The target was an NlpE-like protein from Hymenobacteraceae: MKYRLLTILLPLFLFSCNESKEFKKTKEESNKYISVEIDTLLENPSRFDGKYIEVSGILLYEFENVGLYKTRADANRKDSKNALWTDFEERLLPEEELEKLKNKKVIVRGQVNSESKGHLMQFAGTLEKVDYLKY

The starting antibody Fv, numbered sequentially along each chain: VH: QVQLVQSGAEVKKPGASVKVSCKASGYTFTDYLINWVRQAPGQGLEWMGWINLRFGLTDYAQKVQGRVTMTADTSTSTAYMDLRSLRSDDTAVYYCARGGYGEYMAEMEVWGQGTTVTVSS VL: DIVMTQTPLSLSVTPGQPASISCKSSQSLVFFYGFTFLMWYLQKPGQPPQLLIYEVSKRVSGVPDRFSGSGSGTDFTLKISRVEAEDVGIYYCMQSFSNSYTFGQGTKVEIK

Predicted complex (target, then binder):
Amino acid sequence: MKYRLLTILLPLFLFSCNESKEFKKTKEESNKYISVEIDTLLENPSRFDGKYIEVSGILLYEFENVGLYKTRADANRKDSKNALWTDFEERLLPEEELEKLKNKKVIVRGQVNSESKGHLMQFAGTLEKVDYLKY
Amino acid sequence: QVQLVQSGAEVKKPGASVKVSCKASGYTFTDYLINWVRQAPGQGLEWMGWINLRFGLTDYAQKVQGRVTMTADTSTSTAYMDLRSLRSDDTAVYYCARGGYGEYMAEMEVWGQGTTVTVSS
Amino acid sequence: DIVMTQTPLSLSVTPGQPASISCKSSQSLVFFYGFTFLMWYLQKPGQPPQLLIYEVSKRVSGVPDRFSGSGSGTDFTLKISRVEAEDVGIYYCMQSFSNSYTFGQGTKVEIK
Repeated sequence: MKYRLLTILLPLFLFSCNESKEFKKTKEESNKYISVEIDTLLENPSRFDGKYIEVSGILLYEFENVGLYKTRADANRKDSKNALWTDFEERLLPEEELEKLKNKKVIVRGQVNSESKGHLMQFAGTLEKVDYLKY
Repeated sequence: QVQLVQSGAEVKKPGASVKVSCKASGYTFTDYLINWVRQAPGQGLEWMGWINLRFGLTDYAQKVQGRVTMTADTSTSTAYMDLRSLRSDDTAVYYCARGGYGEYMAEMEVWGQGTTVTVSS
Repeated sequence: DIVMTQTPLSLSVTPGQPASISCKSSQSLVFFYGFTFLMWYLQKPGQPPQLLIYEVSKRVSGVPDRFSGSGSGTDFTLKISRVEAEDVGIYYCMQSFSNSYTFGQGTKVEIK
């Protein structure tokens, strides 16, 4: 009796701490996205221009700086040479969820636009039509 | 101490060119965007363009597109604004201005003292 | 270009009284999820402009709390709750929504 109550409470606490979340648009076709390492993408974004990619990085979400960064150190310094401006599809996720993701590692899917350098042209390129986010 | 110090006043004839310099000190020059803003006598502020020193990219106001070139020399921490084919309505005080603290930001927190350019025949 | 329209263009205020300046943009300045690219500058006589407020309502460090910004979308307001002699000058709104910035025409604030 006592052991069963303790067991129930313990799993709920641990489950809450480790739960990942996934956001995506309806009718998403994951097969069109190729997986690319952010290091490879940033070395030559033009090689991927127009491609639909899946990539992992550190999300920064703040005024004038919405980007996917290579490393946490790059995000902390706002070294946007090592980042992609990130143009989310409208209503992909609630703003309150997006704010919780500051400095978190995320997986996103979008279309590369190497000719767009983002806000004030300070980014290495743009990840457009971002229609998937997982953390 | 963060400073932007501009070159001195210029008097030009219509059709000439002017090149205004803006020397930065007290911070890492390439970490900030430089704006150019002008103000004709008795008139409001007019943004002319900016240079992104991270990639050496520029964006210019439509009114001066094709007549302006913004450059920088990172070895001297100096930005330049070259305005060509001058007209009398280019008579203004020209300011350089740096973005916000430590980041590429649109706001202009640090301003040069201004350079008066007079265009008259 | 995004057109920024200020009203009034001139304002004469008794010391200690409030002032209010309107700024309207020709299109929305709201970026995804609510970031709004609207700023206010003050140019005091004989000085370069200085930034007062960014992102509609956020005061720059050292700006007195008698200055407040508000608004959304295309309609924005700068208020000074009690005008002081040091507040004299020309106030400008500016948009940075596009990479090509534009200022309003300016509002000259004077003391009666």

All structures and binding changes here were computed, not measured.

With VH F55->N and VL S100->P made together, recognition of the target was predicted to deteriorate. VH F55, in CDR-H2, had rested against target K81, Q122 and F123, while VL S100, in CDR-L3, had no consistent partner. The variant could not be placed reliably, and neither substitution could be blamed alone. The starting design remained the incumbent.

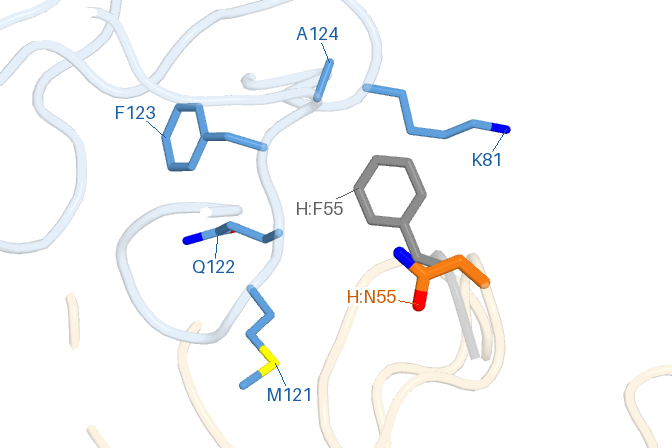
VH F55->N overlaid on the earlier pose near target K81, Q122 and F123, with the old side chain gray, the new one orange and target residues blue. In every panel, a dashed line is a polar contact in that particular model; the text goes by what most predictions agree on, which may be fewer bonds.

VL F35->W likely made the Fv a looser binder than the incumbent. This CDR-L1 phenylalanine had nestled among target Y61, E62, F63 and V66. The larger indole may not have fitted there, though no dependable pose was available to check.

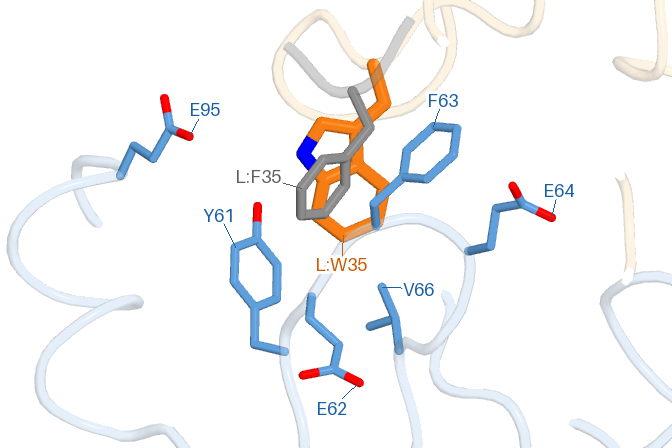
VL F35->W beside target Y61, E62, F63 and V66.

Here was the deal with VH N52->Y: it was predicted to bind worse. The CDR-H2 asparagine had hydrogen-bonded to the backbone of target L120 and M121. The tyrosine's position was uncertain, but a long aromatic side chain probably could not reproduce a small amide's close approach.

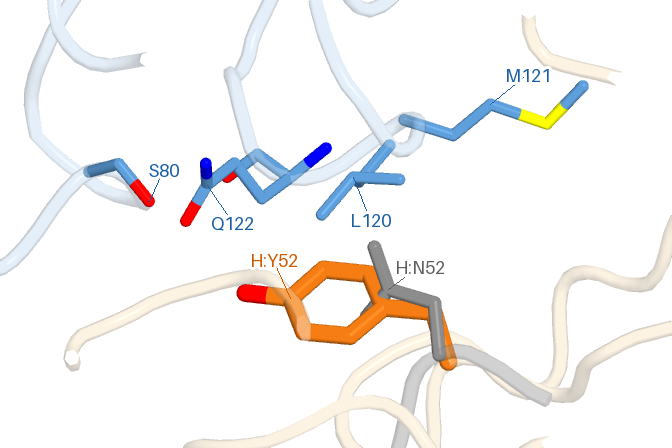
VH N52->Y overlaid on the earlier pose near target L120, M121 and Q122.

The variant combining VH M105->S and VL N99->I was thought to leave the Fv less able to bind. VH M105, in CDR-H3, had leaned on target E64, and VL N99, in CDR-L3, had hydrogen-bonded to the target L120 backbone. Serine offered less packing surface and isoleucine no polar side chain, so either could have hurt. The new geometry was unresolved.

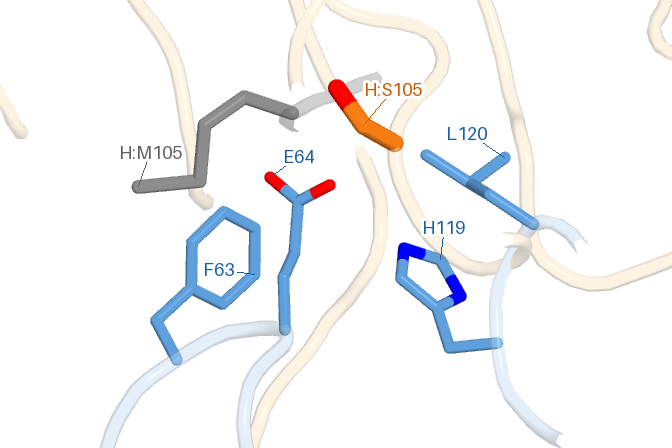
VH M105->S overlaid on the earlier pose near target F63, E64, H119 and L120.

By the model's reckoning, VH L57->E gave a weaker binder than the incumbent. The CDR-H2 leucine had lain against target K117 and M121. Glutamate might have paired with the lysine, but losing nonpolar contact plausibly mattered more. No trustworthy pose emerged to confirm that.

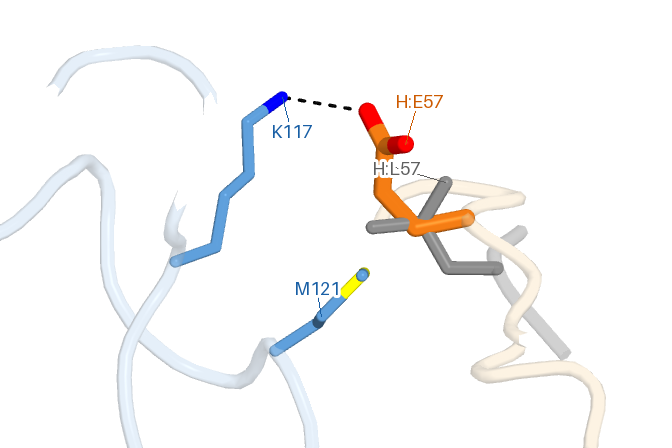
VH L57->E beside target K117 and M121.

When VH F55->R went ahead, the incumbent was predicted to remain the better binder. Arginine replaced the ring that had touched target K81, Q122 and F123. A long, positive side chain may have been unwelcome near that lysine, although its placement was unclear.

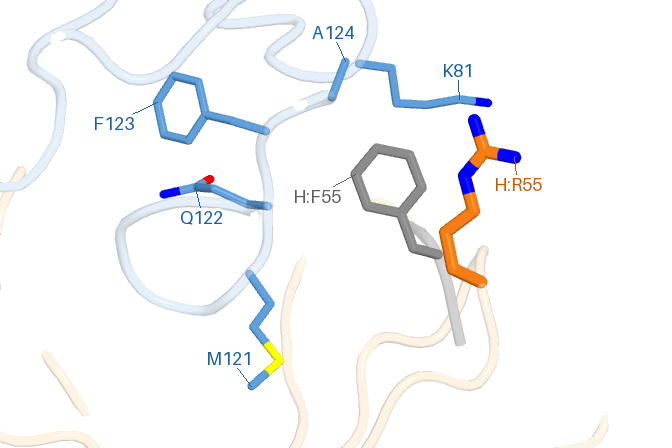
VH F55->R overlaid on the earlier pose near target K81, Q122 and F123.

With VH R54->K and VH M105->S in place, recognition was expected to worsen. VH R54, in CDR-H2, had hydrogen-bonded to target S80 and touched K81, and VH M105 had met target E64. The variant had no reliable pose. Both variants carrying VH M105->S had lost, which cast suspicion on it without isolating it.

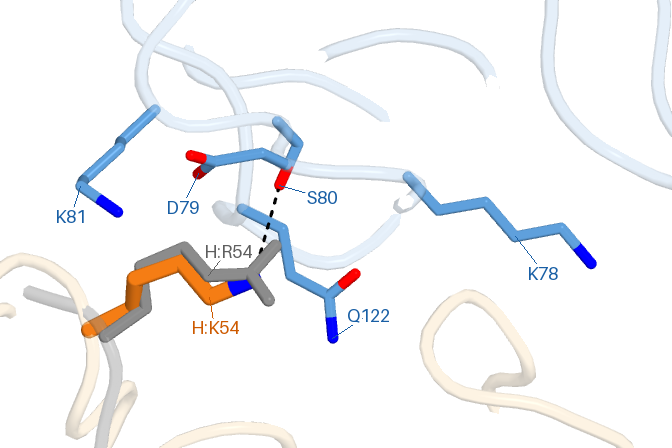
VH R54->K near target K78, S80, K81 and Q122.

VL F32->S with VL G34->H likely made the Fv a tighter binder. In CDR-L1, F32 had only grazed target Y61 and F88, and G34 had made no lasting contact. VL S32 now hydrogen-bonded through its backbone to target D87 and also bonded to the target F88 backbone. VL H34 lay against target Y61 and L98, with hydrogen bonds to Y61 and the L93 backbone.

Nearby, VL F31 gained target T86 and D87, and VL Y33 gained target E90. The better-seated loop apparently outweighed the loss of VH R54's contacts with target S80 and K81 and VH N52's bond to target M121. The pair shared the credit and was carried forward in the new incumbent.

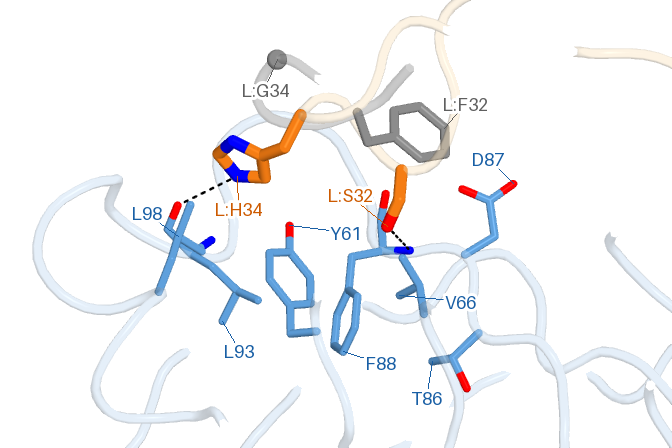
VL F32->S and G34->H among target Y61, D87, F88, L93 and L98.

As for VH G100->P with VL N99->I, the deal was far worse predicted binding. VH G100, in CDR-H3, had no stable contact, whereas VL N99 had bonded to the backbone of target G118 and L120. Isoleucine lacked the amide for those bonds, and proline may have distorted its loop. Their effects were inseparable, and the pose was uncertain.

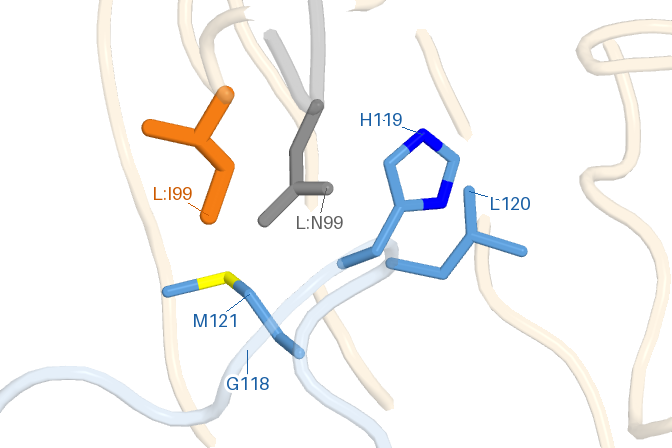
VL N99->I beside target G118, H119, L120 and M121.

VL N99->A alone was thought to leave the Fv less able to bind. Alanine kept no steady hold on target G118 or L120, and several CDR-L1 contacts also slipped. This suggested that the asparagine's hydrogen bonds to the target backbone were worth keeping.

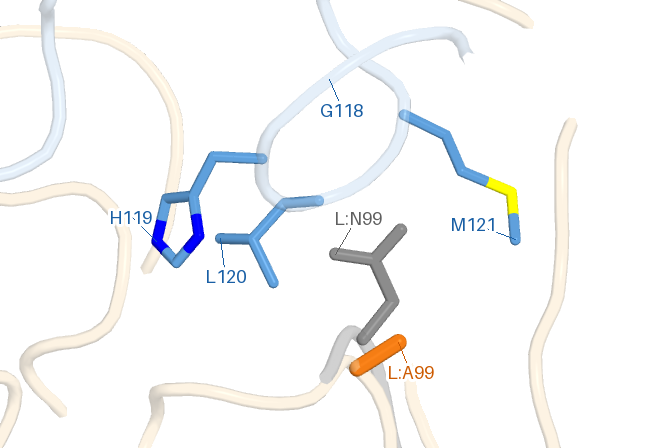
VL N99->A beside target G118, H119, L120 and M121.

The model reckoned VL Y101->F a stronger binder than the incumbent. Both rings, in CDR-L3, sat against target L120, so dropping the hydroxyl perhaps suited a greasy neighbor, though the contacts did not clearly explain the gain. Elsewhere, VL S32 gained a hydrogen bond to target Y61, while CDR-L1 lost links to target T86 and the F88 and L93 backbones. The substitution was kept.

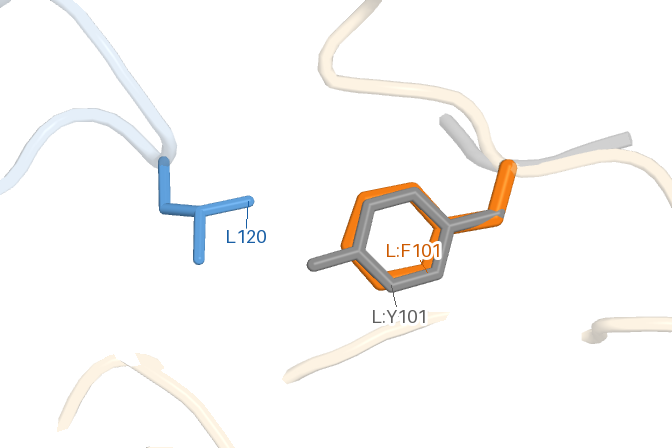
VL Y101->F beside target L120.

Once VH R54->Q went in, the incumbent was about matched in predicted binding. Arginine had hydrogen-bonded to target S80 and the K78 backbone, while glutamine found no regular partner. Those bonds therefore seemed to add little net benefit, as is common where water competes. The incumbent kept its arginine.

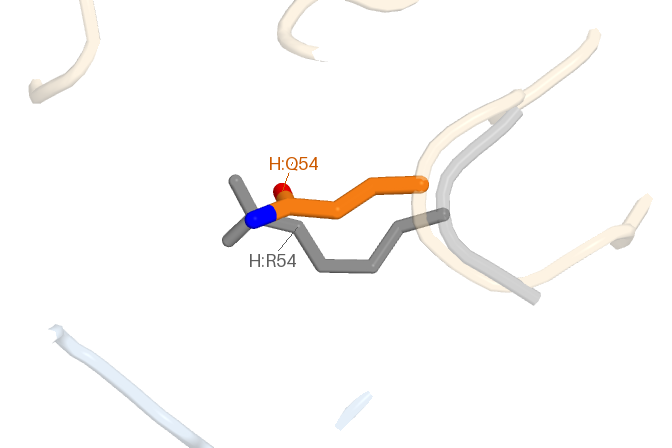
VH R54->Q with the old binder overlaid on the new pose and no target residue near enough to draw.

With VL F31->P made, recognition was predicted to deteriorate sharply. The phenylalanine had covered target V66, W85 and D87, and proline held none of them. Neighboring VL S32 lost its bonds to target Y61, and VL Y33 changed partners. Proline probably both vacated a packing site and reshaped CDR-L1.

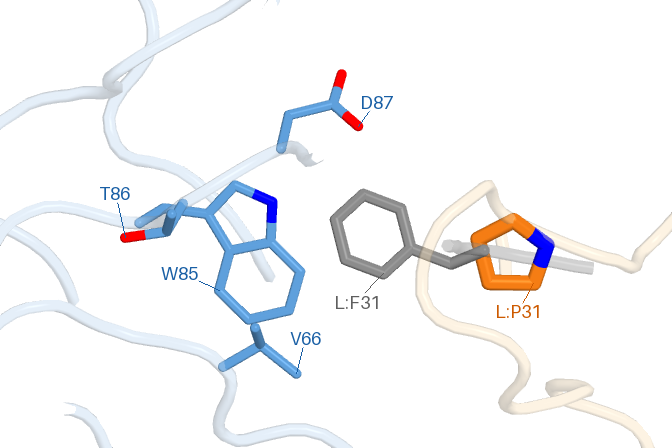
VL F31->P near target V66, W85, T86 and D87.

VH F55->N, this time alone, likely made the Fv a tighter binder than the incumbent. It traded ring contacts with target K81, Q122 and F123 for a hydrogen bond to the M121 backbone, suggesting that a small amide suited the spot. VH R54 also gained a bond to target Q122, VL Y33 bonded to the target L92 backbone, and VL F31 regained target T86. The substitution was carried forward. Its earlier loss could have reflected either VL S100->P or the different background.

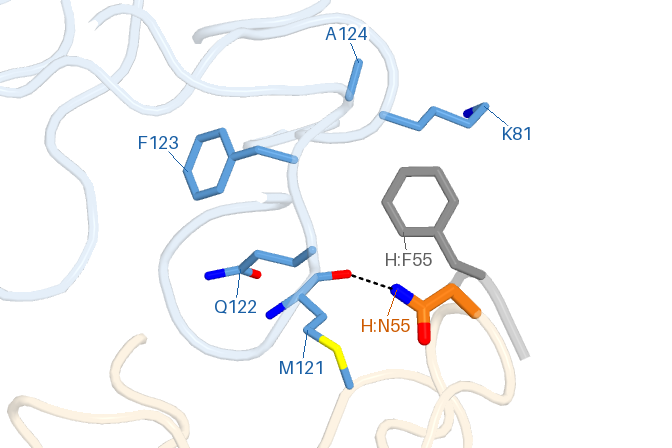
VH F55->N near target K81, M121, Q122 and F123.

The story with VH R54->Y plus VL Y33->F was that modelled binding got worse. VH Y54 exchanged arginine's bonds to target K78 and Q122 for packing and hydrogen bonds along D79, S80 and K81. VL Y33 had lain along target E89, E90, R91 and L93 and bonded to the L92 and L93 backbones, whereas VL F33 only touched target E90 and L98. Losing that hydroxyl plausibly outweighed the VH gains, but neither substitution was tried alone.

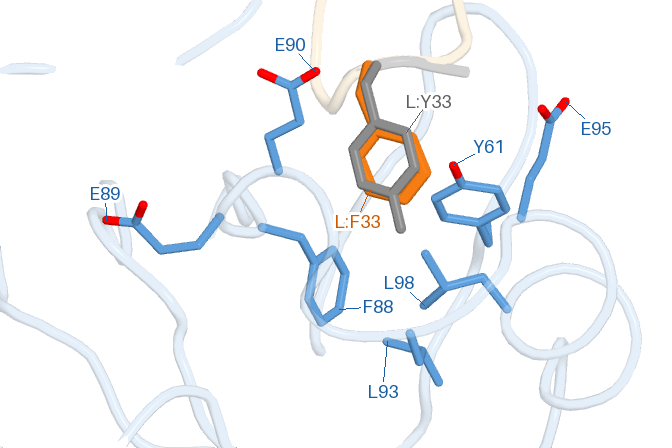
VL Y33->F near target E89, E90, L93 and L98.

The best design carried VH F55->N and VL F32->S, G34->H and Y101->F. It had a confidently modelled interface and was predicted to bind far better than the start: VH: QVQLVQSGAEVKKPGASVKVSCKASGYTFTDYLINWVRQAPGQGLEWMGWINLRNGLTDYAQKVQGRVTMTADTSTSTAYMDLRSLRSDDTAVYYCARGGYGEYMAEMEVWGQGTTVTVSS VL: DIVMTQTPLSLSVTPGQPASISCKSSQSLVFSYHFTFLMWYLQKPGQPPQLLIYEVSKRVSGVPDRFSGSGSGTDFTLKISRVEAEDVGIYYCMQSFSNSFTFGQGTKVEIK

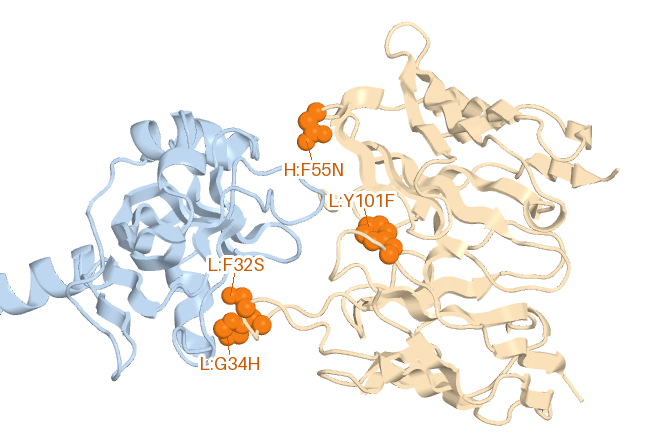
The final complex, with the target pale blue, the binder pale orange and side chains differing from the start as orange spheres.

Overall, the predictions favored aromatic packing combined with hydrogen bonds to the target backbone. In CDR-L1, that meant phenylalanines at VL 31 and 35 over target W85, V66, Y61 and F63, tyrosine at VL 33 reaching the target L92 and L93 backbones, and the polar pair VL S32 and H34 beside target Y61. Around target L120 and M121, they favored nonpolar VL F101 and VH L57, alongside the unvaried VH L33 and W50, with asparagines at VH 52, VH 55 and VL 99 bonding to that loop's backbone. VH 54 tolerated glutamine. They argued against extra bulk at VL 35 or VH 52, glutamate at VH 57, arginine at VH 55, nonpolar residues at VL 99 and, especially, proline at VL 31.